User: Which surface of the target does the binder cover? The target is a polynucleotide kinase from Phyllobacteriaceae, possibly a single domain, and the binder is a 76-residue minibinder.

Target: MSGWIGVDFDRTLAVYNGWKGYNHLGEPIMPMVDRIKRWLANGVEVRIFTARWCDVENRQTLQTLMHAWLAKLDIPPLKITNEKDFDTIEIWDDIAVGVEPNTGQCRMGPTGRPLW

Starting binder: GKYKYFYFPGFSEEDGELYWQILKLIFEPSDEKKFEKKAKKILKKFDKEDAEVVIDNIEQVSKKYAKKLRKILKKV

The two are predicted to dock like this:
């Protein structure tokens, strides 16, 4: 199946202990790193799917920092985005709520909010 | 797809591979002579304008290595 898997950065791919600036990237979370490497080895496209990309002014610097971070782990320079498209097949994100298709029911994820 | 990884505008997949090689070289420990030899081998595969795009992006993480790479590029 063609398409790409989006992986969030903070708390999903890298340890996050609070905002320390656009140029601070946390330590790698190795189970997720290893999963990305298995996907890449099997020809699956992976992109970094991150809110950090909302900082348009600093995108070029962030991109280079993230590519350097990935290179330390022997991972190629992945595309970075904050948008889905028609080729998005999965999103891995600590704040996501999994939904059961066509039902309005959650399957899993953070649901500590009132259900109005 | 054809563009599975990041490429600068107008770069081929081959040029993207060389960008990755430069990033990896920066984080490998090596003496000055070994760094220069490896960097020359990589950089002479780019045309000068493409190499300068890569080096400008490296500057975002290291002014030291960007300076070294520019000096080496002049020798290629």

Expert: It covers a target helix, from Gln60 to Lys72, and the following loop, from Asp74 to Lys79. The binder's opening loop lies along that loop, its first helix meets both elements, and its third helix sits by the target's Thr61 and Thr64. All structures and binding effects here are computed, and however believable, none is measured.

User: Take the starting binder as the reference, to be succeeded by any better mutant. Does changing its tyrosine 5 to asparagine and glutamine 60 to leucine strengthen or weaken the complex?

Expert: The pair is predicted to strengthen it, so this mutant becomes the reference. Binder Tyr5 lies against target Pro76 and Leu78, whereas Asn5 keeps Leu78 and forms a backbone hydrogen bond with it. Binder Leu60 gives up a hydrogen bond to target Thr61 but rests against both Thr61 and Gln60. Either replacement could supply the gain.

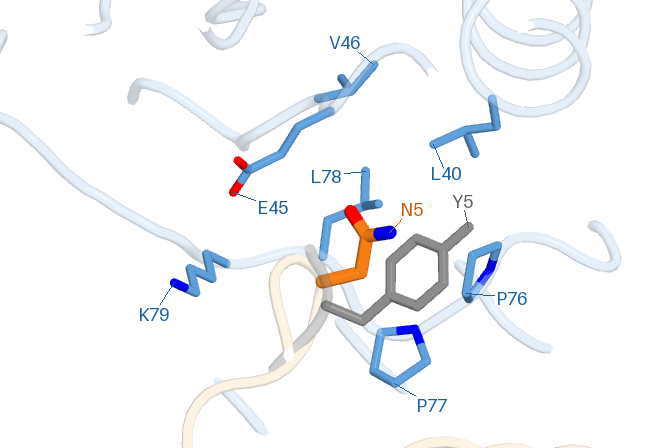
Tyrosine 5 to asparagine near target Pro76 and Leu78, with the old side chain gray, the new one orange and target residues blue. Dashes in these pictures mark polar contacts in a single prediction; the text counts only contacts that most of the models share.

User: If lysine 24 to threonine and phenylalanine 27 to tyrosine were the only differences from the reference, would binding stay the same?

Expert: No, predicted binding falls sharply, and the mutant has no reliable placement. In the reference's first helix, Lys24 forms a salt bridge with target Asp74, and Phe27 covers target Ala68 and Lys72. Threonine cannot supply that charge, which may matter.

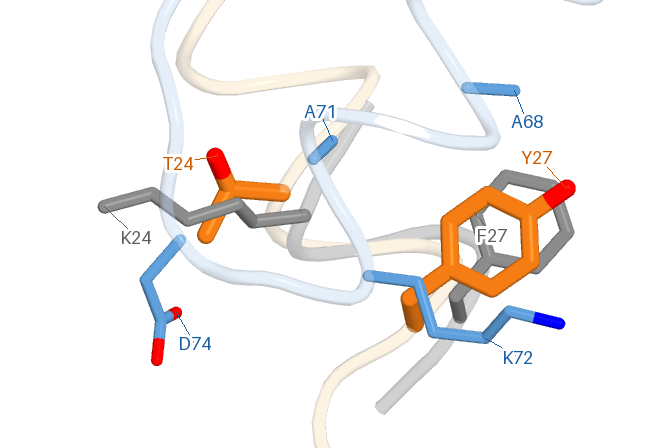
Lysine 24 to threonine and phenylalanine 27 to tyrosine, with target Ala68, Lys72 and Asp74.

User: Would binding suffer with phenylalanine 6 to asparagine, leucine 60 to valine and valine 61 to isoleucine?

Expert: Yes, it is expected to suffer. Binder residue 6 leaves target Pro77 for Lys79, and the shorter Val60 reaches target Thr61 but no longer Gln60. Binder Ile61 keeps valine's partners, target Thr64 and Leu65. Reduced nonpolar packing is a plausible cause.

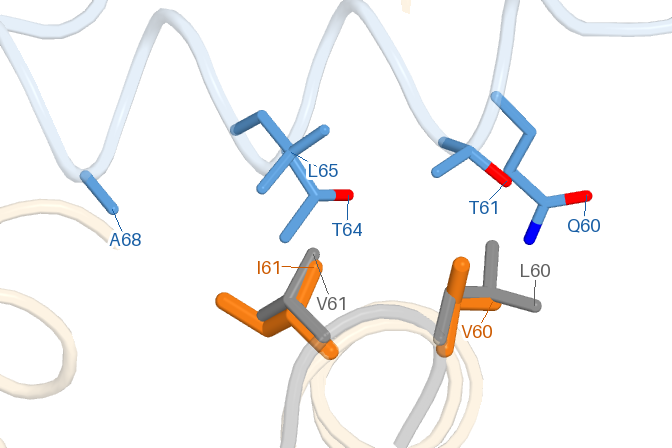
Leucine 60 to valine and valine 61 to isoleucine, with target Gln60, Thr61, Thr64 and Leu65.

User: Which way does affinity shift with phenylalanine 6 to tyrosine, tyrosine 19 to methionine and lysine 24 to asparagine?

Expert: Steeply downward in the prediction, with no dependable bound arrangement. In the reference, binder Phe6 and Tyr19 both touch target Pro77, and Tyr19 hydrogen-bonds to target His67. Methionine lacks the hydroxyl for that bond, and asparagine lacks the charge to pair with target Asp74.

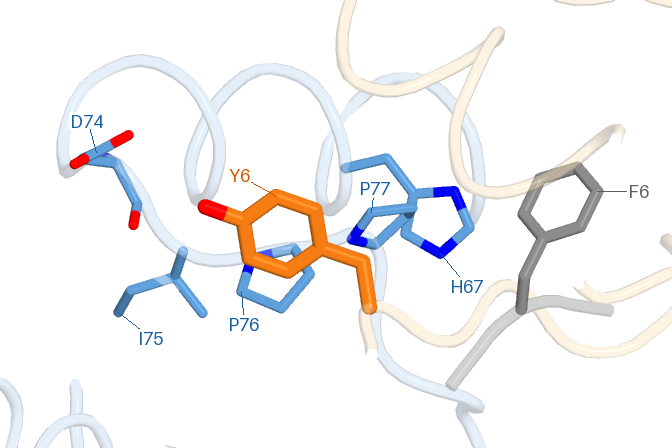
Phenylalanine 6 to tyrosine, laid onto the reference pose, near target His67, Pro76 and Pro77.

User: True or false: tyrosine 7 to alanine, glycine 16 to tyrosine and leucine 60 to tryptophan would cost the binder some binding.

Expert: True, the predicted loss is large, and the binder's position is uncertain. Alanine removes the ring that binder Tyr7 lays against target Lys79. The other replacements add bulk near target Pro77 and Thr61, so crowding is also possible.

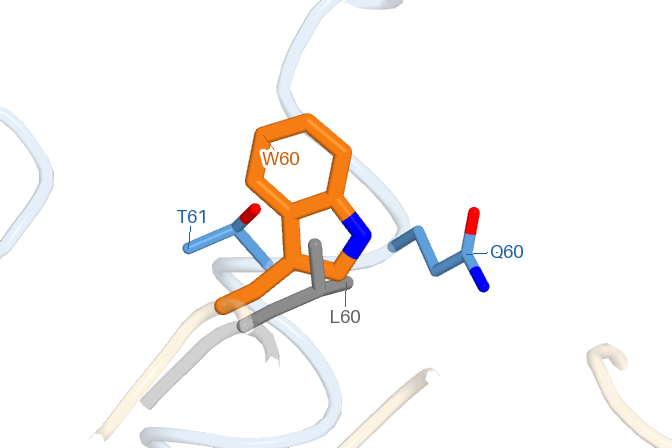
Leucine 60 to tryptophan beside target Gln60 and Thr61.

User: Do phenylalanine 8 to leucine and asparagine 57 to leucine strengthen or weaken the complex?

Expert: They strengthen the modelled complex, and both carry into the new reference. In the binder's third helix, Asn57 only grazes target Gln60 and Thr64, while Leu57 settles against Gln60, whose side chain offers nonpolar carbons below its amide. Binder residue 8 goes from brushing target Gln63 to no lasting contact, so its contribution is unclear.

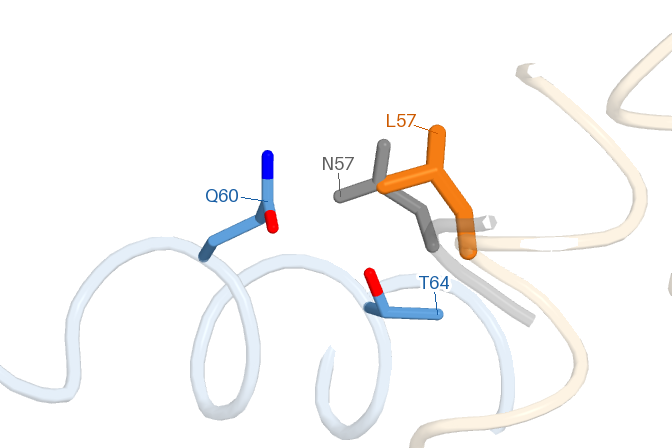
Asparagine 57 to leucine beside target Gln60 and Thr64.

User: With only tyrosine 7 to histidine, phenylalanine 27 to arginine and leucine 57 to tyrosine, would binding remain the same?

Expert: No, the computed decrease is large. Binder His7 retains the backbone bond to target Pro77 and the contact with Lys79, and binder Tyr57 still meets target Gln60. Binder Arg27 trades target Ala68 for a hydrogen bond to Ala71's backbone. Its positive charge beside target Lys72 may be unfavorable, but the contacts change too little to explain the loss.

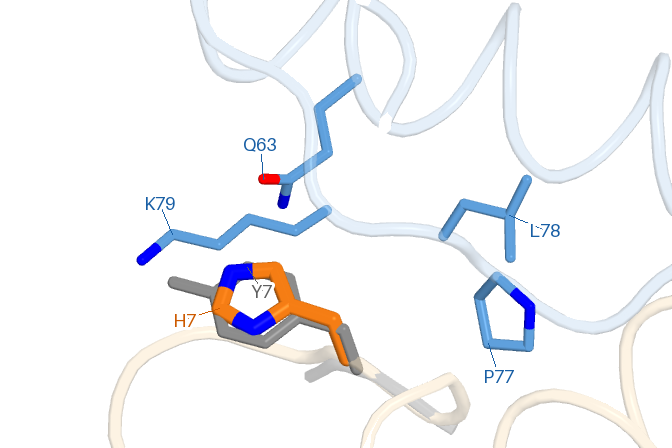
Tyrosine 7 to histidine beside target Pro77, Leu78 and Lys79.

User: Would phenylalanine 6 to isoleucine, tyrosine 19 to asparagine and phenylalanine 27 to valine harm binding?

Expert: Yes, badly, according to the prediction. Binder Asn19 scarcely reaches target His67, losing tyrosine's hydrogen bond and its packing on His67 and Pro77. Neighboring Trp20 also loses its bond to the backbone of target Ile75. Binder residue 6 shifts from target Pro76 to Pro77, and residue 27 from Ala68 to Ala71. Shortening residue 19 may loosen the center of the interface.

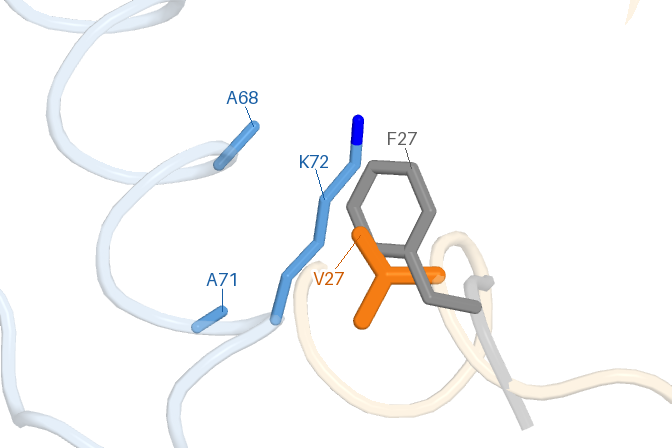
Phenylalanine 27 to valine, with target Ala68, Ala71 and Lys72.

User: Predict how affinity moves with phenylalanine 6 to isoleucine, tryptophan 20 to methionine and leucine 57 to aspartate.

Expert: It likely drops a long way. Binder Trp20 spans target Asp74 through Pro77, and its ring NH can donate the hydrogen bond to Ile75's backbone. Met20 loses that bond and Pro77, while binder Tyr19 loses its bond to target His67. Binder Ile6 meets target Pro77 and binder Asp57 hydrogen-bonds to target Gln60, apparently without compensating.

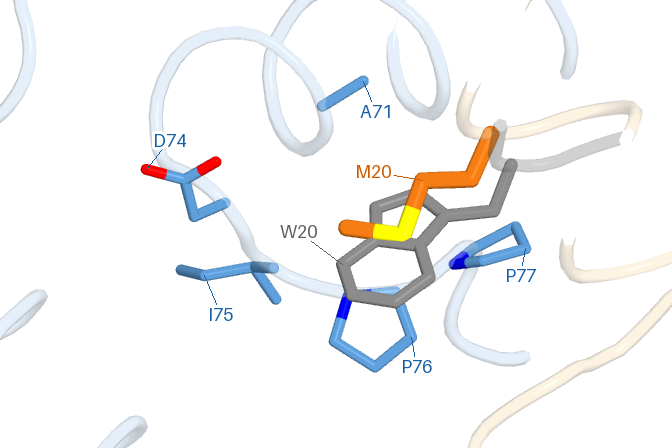
Tryptophan 20 to methionine against target Asp74, Ile75, Pro76 and Pro77.

User: True or false: phenylalanine 6 to leucine, glycine 16 to valine and glutamate 17 to leucine would cost some binding.

Expert: False, predicted binding rises greatly, and this mutant is now the reference. Binder residue 6 moves from target Pro76 to Pro77, though isoleucine does that too in poorer mutants. Binder Val16, like glycine, only skims Pro77, and residue 17 has no persistent target contact either way. The contacts leave the gain largely unexplained. Replacing a flexible glycine might steady the first helix.

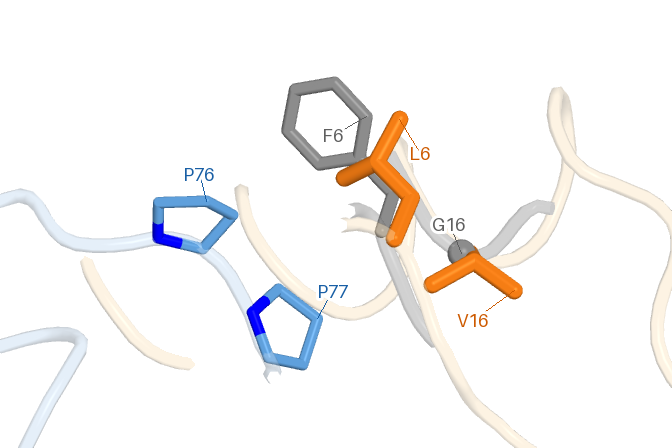
Phenylalanine 6 to leucine and glycine 16 to valine near target Pro76 and Pro77.

User: Is the complex stronger or weaker with tyrosine 19 to tryptophan and leucine 57 to phenylalanine?

Expert: Weaker, by prediction. Binder Trp19 preserves the hydrogen bond to target His67 and the packing on His67 and Pro77, and adds Thr64. Binder Phe57 stays against target Gln60. The contacts reveal no defect, so larger rings and extra contact need not mean a better fit.

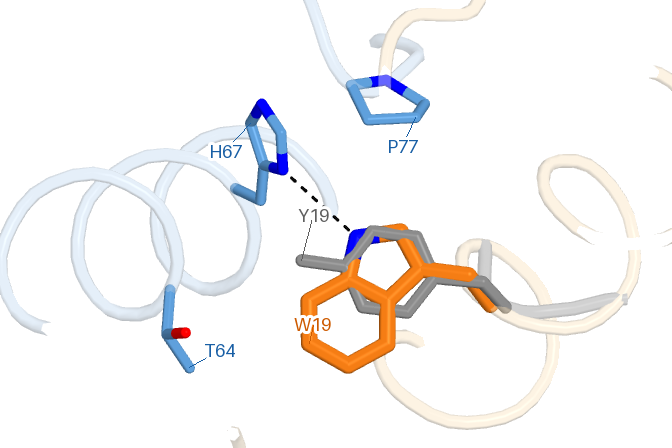
Tyrosine 19 to tryptophan, with target Thr64, His67 and Pro77.

User: If asparagine 5 to glycine and leucine 23 to tyrosine were the only differences, would binding be unchanged?

Expert: No, it is predicted to decrease markedly. In the current reference, binder Asn5 nestles among target Leu40, Glu45 and Leu78 and hydrogen-bonds to the backbones of Val44 and Val46. Glycine has no side chain to do this and makes only glancing contacts. Binder residue 23 also leaves target His67 for Ala71, keeping Ala68, so both replacements could contribute.

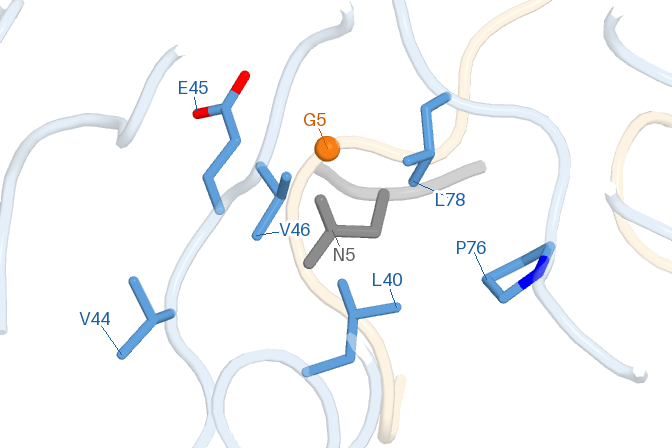
Asparagine 5 to glycine, with target Leu40, Val44, Glu45, Val46 and Leu78.

User: Would binding suffer from leucine 6 to tyrosine and leucine 8 to glutamine?

Expert: Yes, modelled binding declines. Binder Tyr6 sits on target Pro76 instead of Pro77. Binder Gln8 forms hydrogen bonds to target Gln63 and His67, which leucine hardly reaches. Such bonds may gain little, because polar groups must give up water to form them.

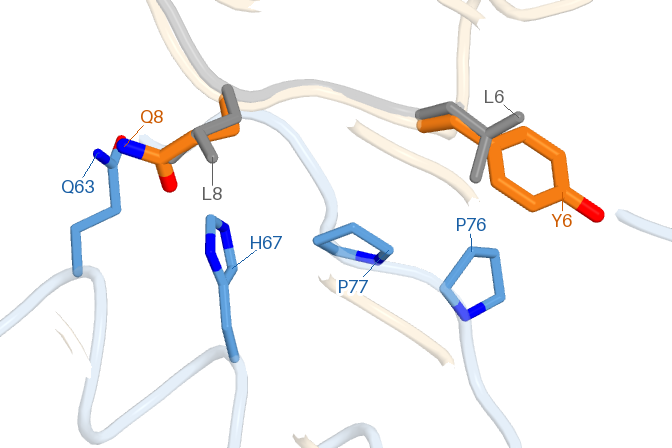
Leucine 6 to tyrosine and leucine 8 to glutamine, with target Gln63, His67, Pro76 and Pro77.

User: In which direction do asparagine 5 to tyrosine, tyrosine 7 to glutamate and tryptophan 20 to phenylalanine shift affinity?

Expert: Downward, and the expected drop is large. Binder Tyr5 lies along target Pro76 to Leu78, without the bonds to Val44 and Val46. Binder Glu7 loses the backbone bond to target Pro77 and hardly meets Lys79, despite their opposite charges. Binder Phe20 still covers the target loop but cannot donate a bond to Ile75. Losing these anchors together probably matters.

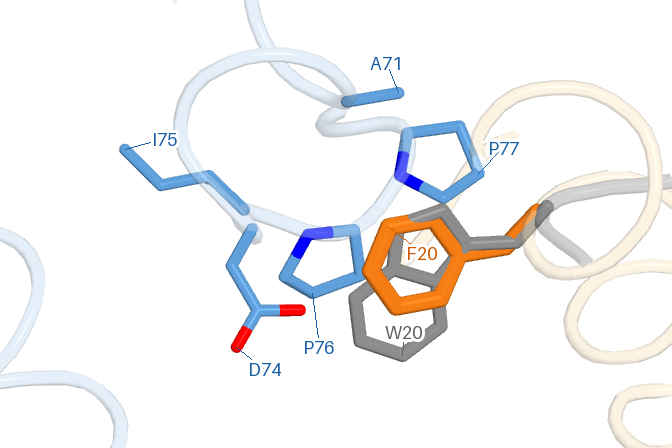
Tryptophan 20 to phenylalanine, with target Ala71, Ile75, Pro76 and Pro77.

User: True or false: phenylalanine 27 to glutamate and leucine 57 to histidine would forfeit some binding.

Expert: False, predicted binding is about the same, and the reference stays. Binder Glu27 rests against target Ala68 and Lys72 just as phenylalanine does, and its charge may suit the lysine, though no salt bridge appears. Binder His57 only brushes target Gln60 and Thr64. Both positions seem to allow some polarity, unless the effects cancel.

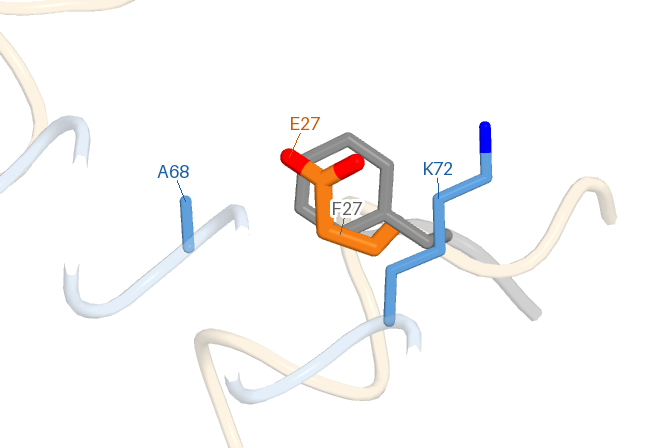
Phenylalanine 27 to glutamate beside target Ala68 and Lys72.

User: Do asparagine 5 to tyrosine, valine 16 to glycine and phenylalanine 27 to histidine strengthen or weaken the complex?

Expert: They weaken it considerably in the prediction. Binder Tyr5 touches target Val44 and Glu45 but again lacks asparagine's hydrogen bonds. Binder Gly16 remains at the fringe of target Pro77, and binder His27 keeps target Ala68 and Lys72, adding a bond to Ala68's backbone. Suspicion falls on positions 5 and 16, where earlier replacements are undone.

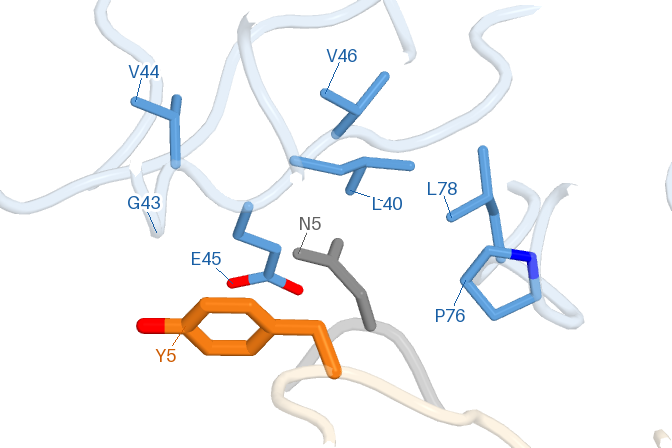
Asparagine 5 to tyrosine, with target Val44, Glu45 and Val46.

User: Would binding remain the same with just tyrosine 19 to histidine and lysine 24 to tyrosine?

Expert: No, computed binding falls heavily, and no trustworthy pose emerges. Histidine is shorter than binder Tyr19 and may not bridge target His67 and Pro77. Tyrosine cannot reproduce binder Lys24's salt bridge to target Asp74.

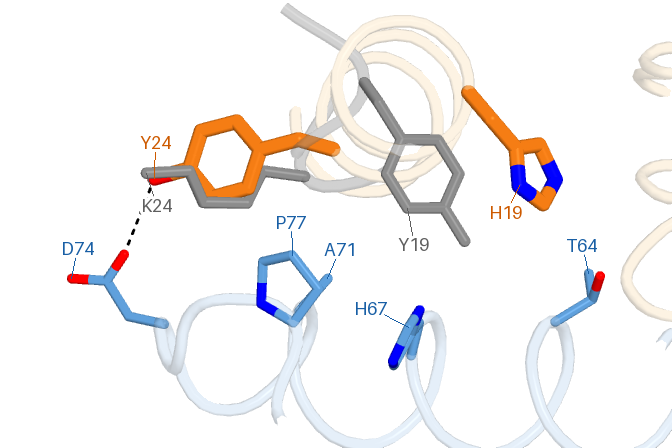
Tyrosine 19 to histidine and lysine 24 to tyrosine, with target His67, Asp74 and Pro77.

User: Would asparagine 5 to aspartate and proline 9 to alanine hurt binding?

Expert: Yes, severely, as modelled. Binder Asp5 leaves asparagine's site and drifts near target Trp53, Gln60 and Gln63, while binder Leu6 and Tyr7 lose target Pro77. Aspartate lacks the amide's hydrogen bond donor and may be repelled by target Glu45. Binder Pro9 only grazes target Gln63, and Ala9 has no stable contact, but losing proline could also loosen the loop.

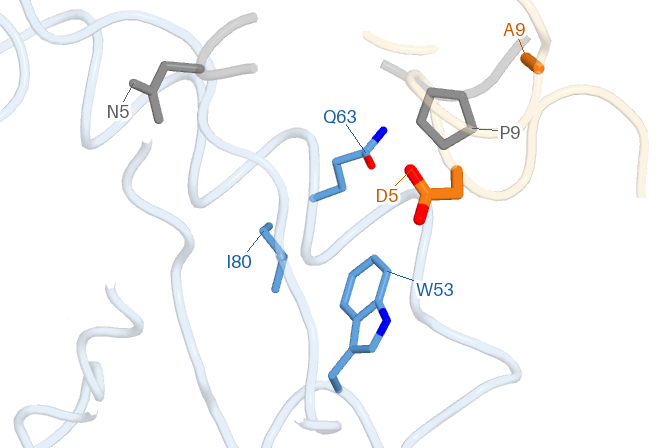
Asparagine 5 to aspartate and proline 9 to alanine, with the old binder laid onto the new pose, near target Trp53 and Gln63.

User: Which design is best overall, and what does this target want from a binder?

Expert: The best is the current reference: GKYKNLYLPGFSEEDVLLYWQILKLIFEPSDEKKFEKKAKKILKKFDKEDAEVVIDLIELVSKKYAKKLRKILKKV

It carries tyrosine 5 to asparagine, phenylalanine 6 to leucine, phenylalanine 8 to leucine, glycine 16 to valine, glutamate 17 to leucine, asparagine 57 to leucine and glutamine 60 to leucine. Its interface is confidently modelled, and its predicted binding is far better than the starting binder's.

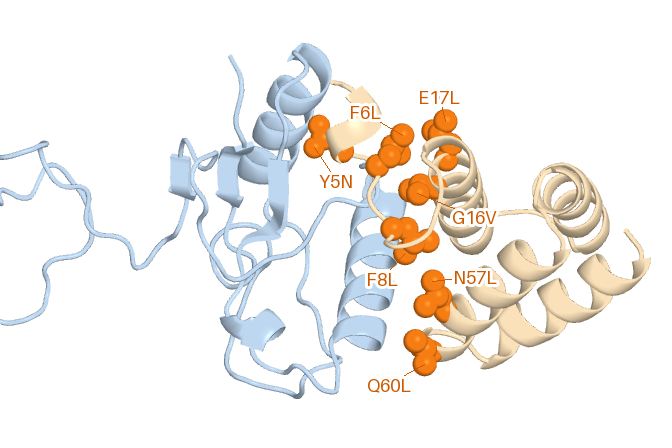
The whole final complex, with the target pale blue, the binder pale orange and side chains that differ from the start as orange spheres.

Because the replacements come in groups, each preference is an inference. In the binder's opening loop, the predictions favor a small neutral amide at 5 for the backbones of target Val44 and Val46, leucine at 6 against Pro77, and tyrosine at 7 beside Lys79.

In the first helix, they favor Tyr19 bonding to target His67, Trp20 covering the target's prolines and bonding to Ile75, Leu23 against His67 and Ala68, and Lys24 paired with Asp74. Binder Val16 and Leu17 accompany the large gain despite little direct contact, and position 27 appears to accept phenylalanine or glutamate.

In the third helix, they favor moderate aliphatic side chains at 57, 60 and 61 against the target helix, with histidine apparently tolerated at 57. They disfavor mutants that put glycine, aspartate or tyrosine at 5, add aromatic bulk at 57 or 60, or strip the hydrogen bonds and charge from binder residues 19, 20 and 24.